Interviewer: An aspartate sits on a helix of our target, within a patch of polar and oily side chains. The target is a core-binding (CB) domain-containing protein from Clostridium, possibly just one domain of it, and the binder is a nanobody.

Target sequence: MLEKFENYLLYKEHKSSSTIKTYSRYIQKFINWYYISSGKKLLKLNMEIINNYKDYLVFIKKRKQTTLNVELSALTKFNSFFCYKNAPKNYITSKKHKNINYS

Starting nanobody: EVQLVESGGGVVQPGRSLRLSCAASGFTISNAGMHWVRQAPGKGLEWIGNIQPSGMKLYNPSLKSLVTISRDDSTNTLYLQMNSLRAEDTAIYYCAKRRAGGVSPDDYYYLDYWGKGTLVTVSS

Here is the predicted structure of the unmutated complex.
Amino acid sequence: MLEKFENYLLYKEHKSSSTIKTYSRYIQKFINWYYISSGKKLLKLNMEIINNYKDYLVFIKKRKQTTLNVELSALTKFNSFFCYKNAPKNYITSKKHKNINYS
Amino acid sequence: EVQLVESGGGVVQPGRSLRLSCAASGFTISNAGMHWVRQAPGKGLEWIGNIQPSGMKLYNPSLKSLVTISRDDSTNTLYLQMNSLRAEDTAIYYCAKRRAGGVSPDDYYYLDYWGKGTLVTVSS
């Protein structure tokens, strides 16, 4: 999972190697927290899981604002990766680079 | 309009239990993350815990053994059960609704609707 996320950051998002390393460390912490807290492997990502981790970082770990901002940025990209990975594949549309959403 | 009204506060003796209520209107309480927060006289805010739509809960570790958060979806009401109350539990107790939205650095203030609070005084 982390390797595929790192490739997403590199090739889709064009992030620097230092940013990729930083985001991967924070996402590993998130995945570990989820496993410890729930006893389950992270298979799906939803806003309730993200919000509970955000509450944990804010109210329990009491992360400083600068660190929190970076951790939340990593989570935002990880959520984008899940959406990108799980998006319906429409193999009849070769118009993705047209970004049919740019209209 | 979103509105939260806490009740059940008052003067209680040390060692007693107390249940606080938070009546919600303008939204369905089981669709939102709900929180309890308290503020002792002359002190900052202290987060107590949450309950998510699924019923998943998180508590402040320092309070975990003393409090229980629950909700009744049929009455749209959030509850805080407090046991073995101590003088240091004297505070204004607030319920709060988490703001709808995704993960973003701009969500720093994500408890955006608060009740007026209910005062709990633990005194012999």

Designer: That is target Asp55, which hydrogen-bonds to the binder's Asn50 and Gln52. Numbering runs sequentially along each chain, without an antibody scheme. Every structure and binding effect here is computed rather than measured.

Interviewer: Binder Met56, in CDR2, rests against target Asn52. Is M56N something I'd regret ordering?

Designer: Probably; predicted binding gets worse. The mutant has no reliable pose, so I can only infer that the short, polar asparagine replaces methionine's packing poorly.

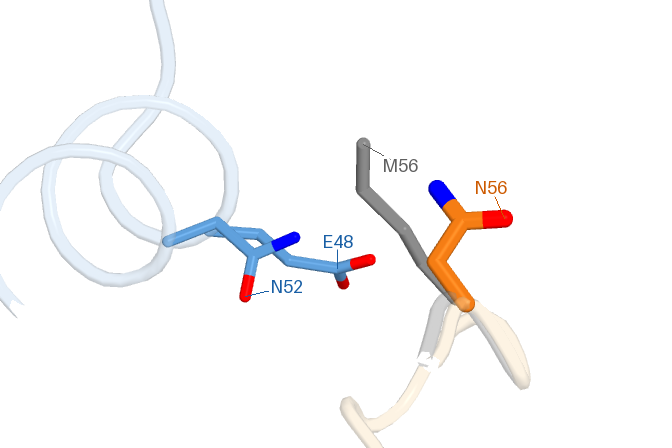
M56N laid onto the earlier pose near target Glu48 and Asn52, with the old side chain gray, the new one orange and target residues blue. These views use one predicted model apiece and draw its polar contacts as dashes; the discussion ignores those that don't recur across predictions.

Interviewer: In CDR2, Ser54 hydrogen-bonds to target Glu48. In CDR3, Val103 touches target Ile50 and makes a backbone hydrogen bond to Thr76. Is binding better or worse after S54G/V103W?

Designer: Better, by prediction, so this becomes the incumbent, the design that later mutants build on. The pose shifts. Gly54 keeps a backbone bond to target Glu48, while Trp103 only grazes target Lys54 and Leu72. Binder Pro53 leaves Glu48, but Gly55 and Met56 gain backbone bonds to it, and Met56 reaches target Tyr34. Glycine may let CDR2 settle closer, though the pair shares the credit.

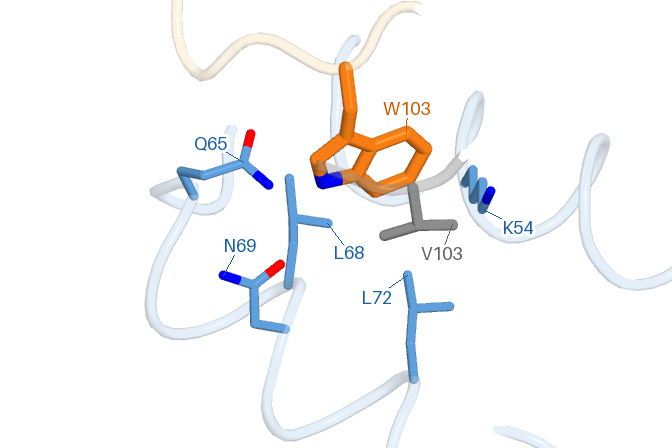
V103W, with the old binder laid onto the new pose, near target Lys54, Gln65 and Leu72.

Interviewer: Leu111 in CDR3 lies against target Phe59. Judge L111F: does binding drop?

Designer: No, it should hold steady, and the incumbent stays. Phenylalanine also meets Phe59, while contacts elsewhere with target Tyr34, Asn51 and Asn52 are lost. Either oily side chain seems adequate.

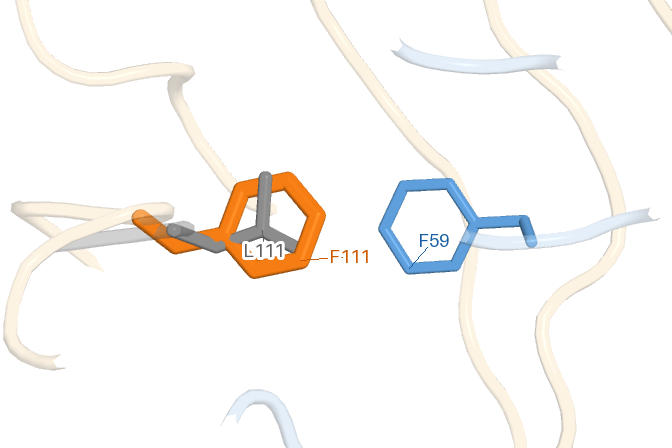
L111F beside target Phe59.

Interviewer: Asp107 in CDR3 now just brushes target Val58. What happens to affinity with D107P?

Designer: Predicted affinity falls. Proline sits against Val58, but binder Gly55 and Lys57 lose their backbone bonds to target Glu48 and Asn52. Its rigid ring may alter how the whole binder sits.

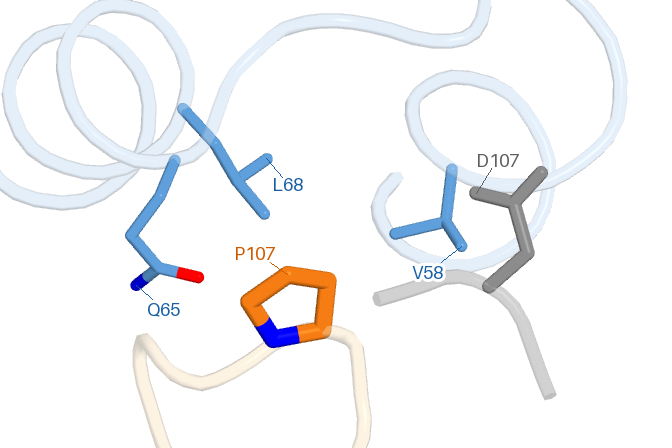
D107P near target Val58, Gln65 and Leu68.

Interviewer: Binder Trp103 skims target Lys54 and Leu72. Would I regret W103G?

Designer: Not really; modelled binding is about the same, and the incumbent keeps tryptophan. Glycine barely reaches Lys54, so the large ring apparently adds little in this design.

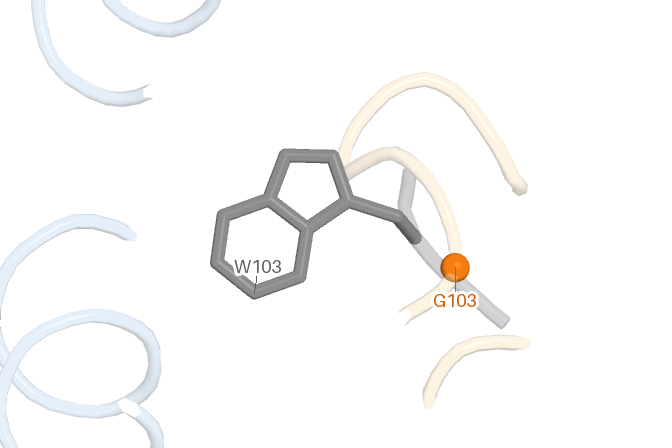
W103G, with no target residue close enough to be drawn.

Interviewer: Leu58 in CDR2 nestles against target Asp55, Tyr56 and Ile60. Better or worse after L58E?

Designer: Worse, the prediction says. Glutamate keeps the Ile60 contact and hydrogen-bonds to target Ser37, and binder Met56 picks up target Trp33. Packing against Asp55 and Tyr56 is gone, however. A negative charge probably fits badly on an oily patch beside an aspartate.

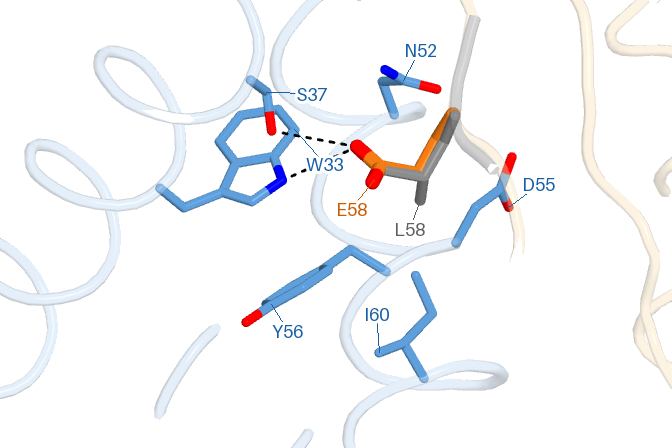
L58E among target Ser37, Asp55, Tyr56 and Ile60.

Interviewer: Judge L58K, which gives that same position a positive charge. Does binding drop?

Designer: Yes, predicted binding drops steeply, with no trustworthy pose. Since both charges do badly, the patch likely needs leucine's hydrophobic surface.

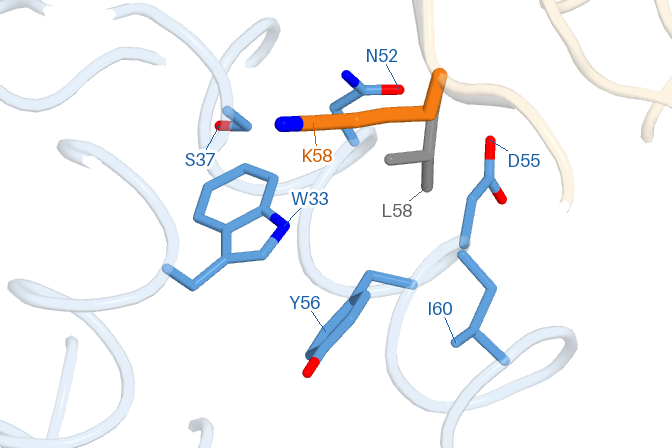
L58K laid onto the earlier pose near target Asp55, Tyr56 and Ile60.

Interviewer: Pro105 in CDR3 makes only glancing contact with target Gln65. What does P105V do to affinity?

Designer: Computed affinity rises, and this mutant becomes the incumbent. Valine packs against target Leu68 and Leu72 and makes a backbone hydrogen bond to Gln65. Removing proline frees a backbone NH and loosens the loop, which may help the branched side chain reach those leucines.

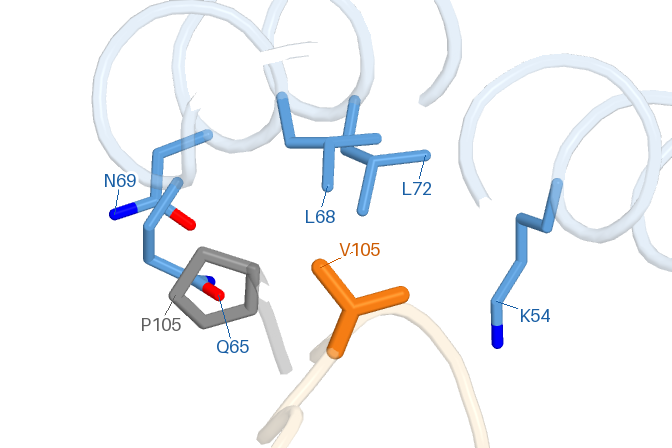
P105V near target Gln65, Leu68 and Leu72.

Interviewer: In CDR2, Asn50 and Gln52 both hydrogen-bond to target Asn52 and Asp55, and Gln52 also touches target Glu48 and Asn51. Would I regret ordering N50P/Q52P?

Designer: Very likely; predicted binding is far worse, and no dependable pose emerges. Prolines cannot donate those hydrogen bonds and may distort the backbone. I can't divide the blame between them.

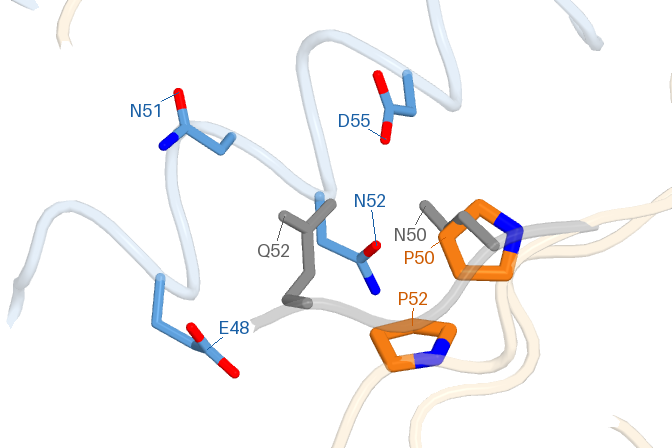
N50P/Q52P laid onto the earlier pose near target Glu48, Asn51, Asn52 and Asp55.

Interviewer: His35 in CDR1 hydrogen-bonds to target Asp55 and presses against it and Phe59. Better or worse with H35I?

Designer: Much worse, as modelled. Isoleucine loses Asp55 and scarcely meets Phe59. CDR3 contacts rearrange too, with Val105 giving up its bond to target Gln65. The likely cost is leaving a covered aspartate short of a polar partner.

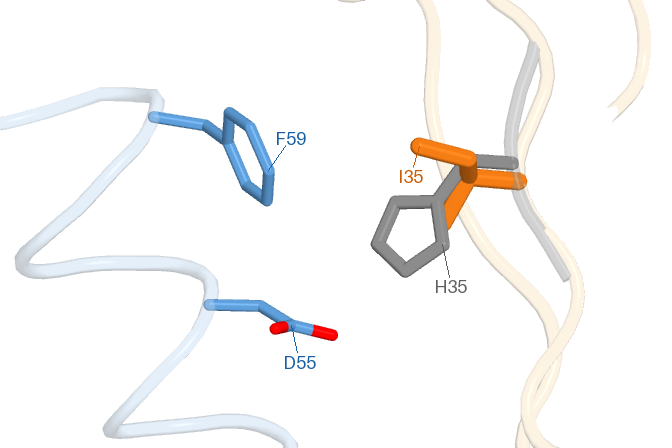
H35I beside target Asp55 and Phe59.

Interviewer: Binder Met56 now contacts target Tyr34, Glu48, Ile49 and Asn52, with a backbone bond to Glu48. Does binding drop with M56T?

Designer: Yes, it is expected to. The pose shifts, and threonine engages only Glu48, albeit with an added hydrogen bond. Binder Lys57 also loses its bond to target Asn52. As with asparagine, a short polar residue seems unable to match methionine's reach.

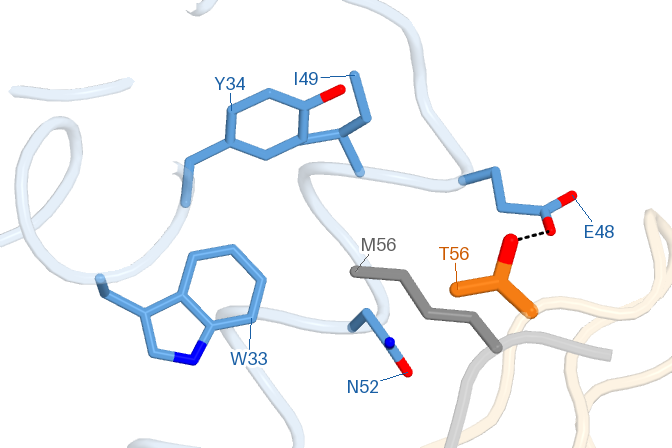
M56T among target Tyr34, Glu48, Ile49 and Asn52.

Interviewer: Binder Asp107 currently grazes target Gln65 and Leu68. What happens to affinity with D107I?

Designer: It rises in the prediction, giving a new incumbent. Isoleucine makes a backbone hydrogen bond to Gln65, with no clear side-chain packing to explain the gain. It may favor a loop shape that aspartate and proline do not.

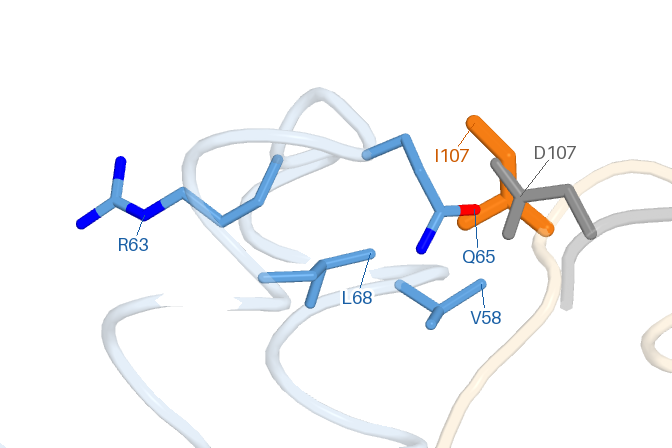
D107I near target Val58, Arg63, Gln65 and Leu68.

Interviewer: Binder Ile107 holds that bond, and Gln52 still bonds to target Asn52 and Asp55. Is Q52W/I107E an order I'd regret?

Designer: Probably; computed binding weakens. Tryptophan retains both hydrogen-bond partners, and binder Arg98 gains a salt bridge to Asp55. But Glu107 hardly touches target Gln65, and binder Gly55 and Met56 lose their backbone bonds to target Glu48. Bulk in CDR2, the returning charge at 107, or both could be responsible.

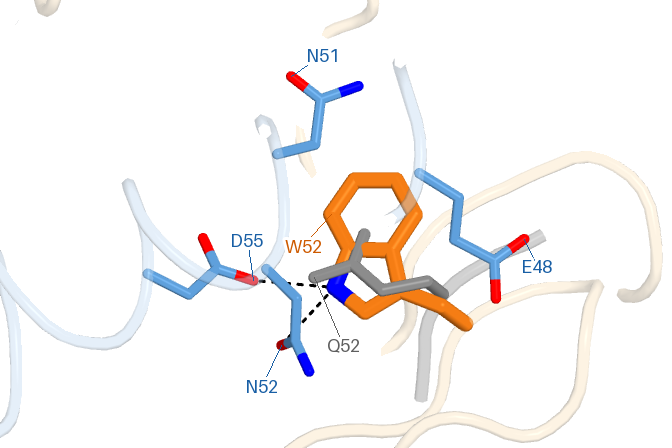
Q52W among target Glu48, Asn51, Asn52 and Asp55.

Interviewer: Gly102 in CDR3 makes a backbone hydrogen bond to target Lys54. Better or worse after G102D?

Designer: Neither; predicted binding is similar, so glycine stays. Aspartate keeps the bond and adds a salt bridge to target Lys98, perhaps only repaying the cost of shedding water.

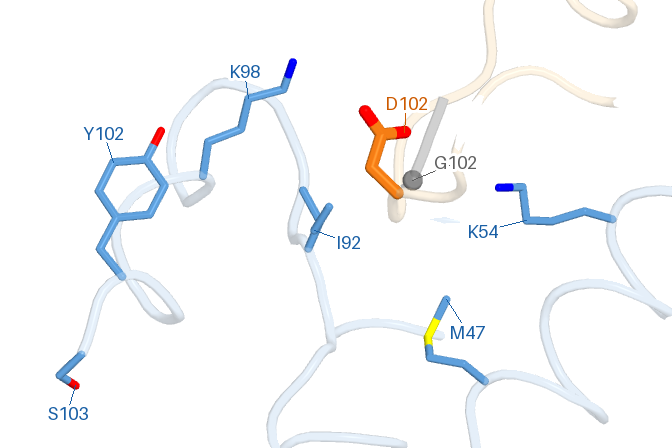
G102D near target Met47, Lys54 and Lys98.

Interviewer: Nearby, binder Ser104 also has a backbone bond to target Lys54. Judge S104Y: does binding drop?

Designer: Yes, modelled binding drops. That bond disappears, and tyrosine merely brushes target Val58 and Gln65. The ring may be too bulky for this stretch of loop.

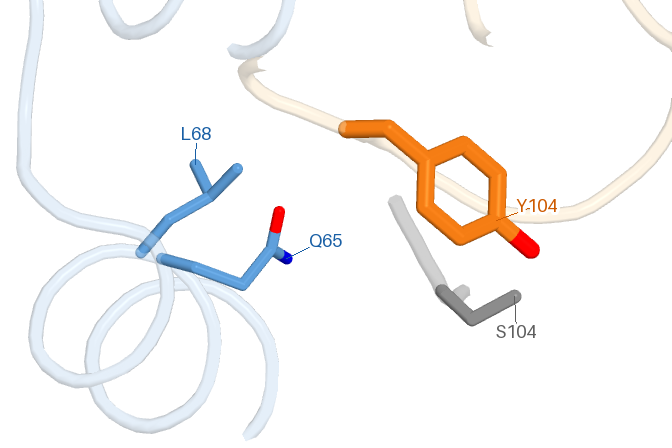
S104Y near target Gln65 and Leu68.

Interviewer: Arg98 in CDR3 leans on target Asn51. What happens to affinity with R98H?

Designer: Predicted affinity falls. Histidine loses Asn51 and only skims target Lys54 and Asp55, while binder His35 stops packing against Asp55. Arginine's length probably matters.

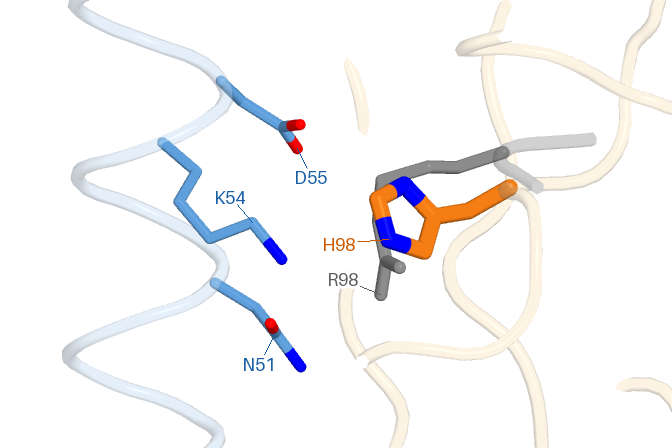
R98H near target Asn51, Lys54 and Asp55.

Interviewer: Which design comes out best overall?

Designer: The one carrying S54G/V103W/P105V/D107I, predicted to bind far better than the start. In its confidently modelled interface, Trp103 lies against target Met47, Ile50, Leu75, Thr76 and Asn79, though no mutant isolates the value of that packing.

Its sequence: EVQLVESGGGVVQPGRSLRLSCAASGFTISNAGMHWVRQAPGKGLEWIGNIQPGGMKLYNPSLKSLVTISRDDSTNTLYLQMNSLRAEDTAIYYCAKRRAGGWSVDIYYYLDYWGKGTLVTVSS

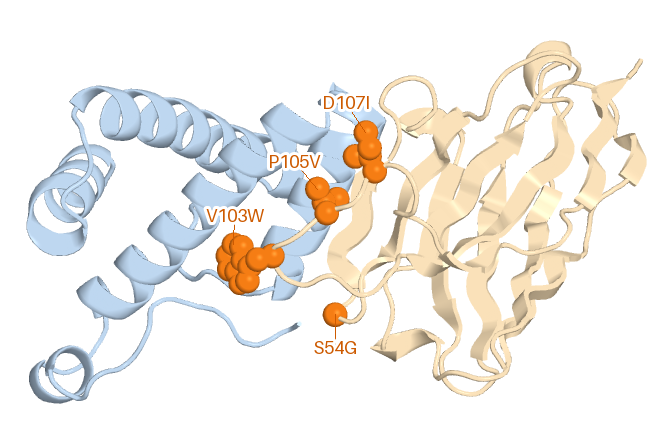
The whole final complex, with the target pale blue, the binder pale orange and side chains that differ from the start as orange spheres.

Interviewer: So what does this target want from a binder?

Designer: The predictions favor polar partners around target Asp55 and Asn52, supplied by binder His35, Asn50 and Gln52. Beside them, they favor a long hydrophobic side chain at binder position 56, leucine at 58 against target Tyr56 and Ile60, and arginine at 98 reaching target Asn51. In CDR3, they prefer a small serine at 104 and branched hydrophobic residues at 105 and 107, with backbone bonds to target Lys54 and Gln65.

Binder positions 102, 103 and 111 tolerate the single mutations tried. The predictions argue against charge at 58, short polar residues at 56, isoleucine at 35, bulk at 104, and proline at 105, at 107 or at 50 and 52 together.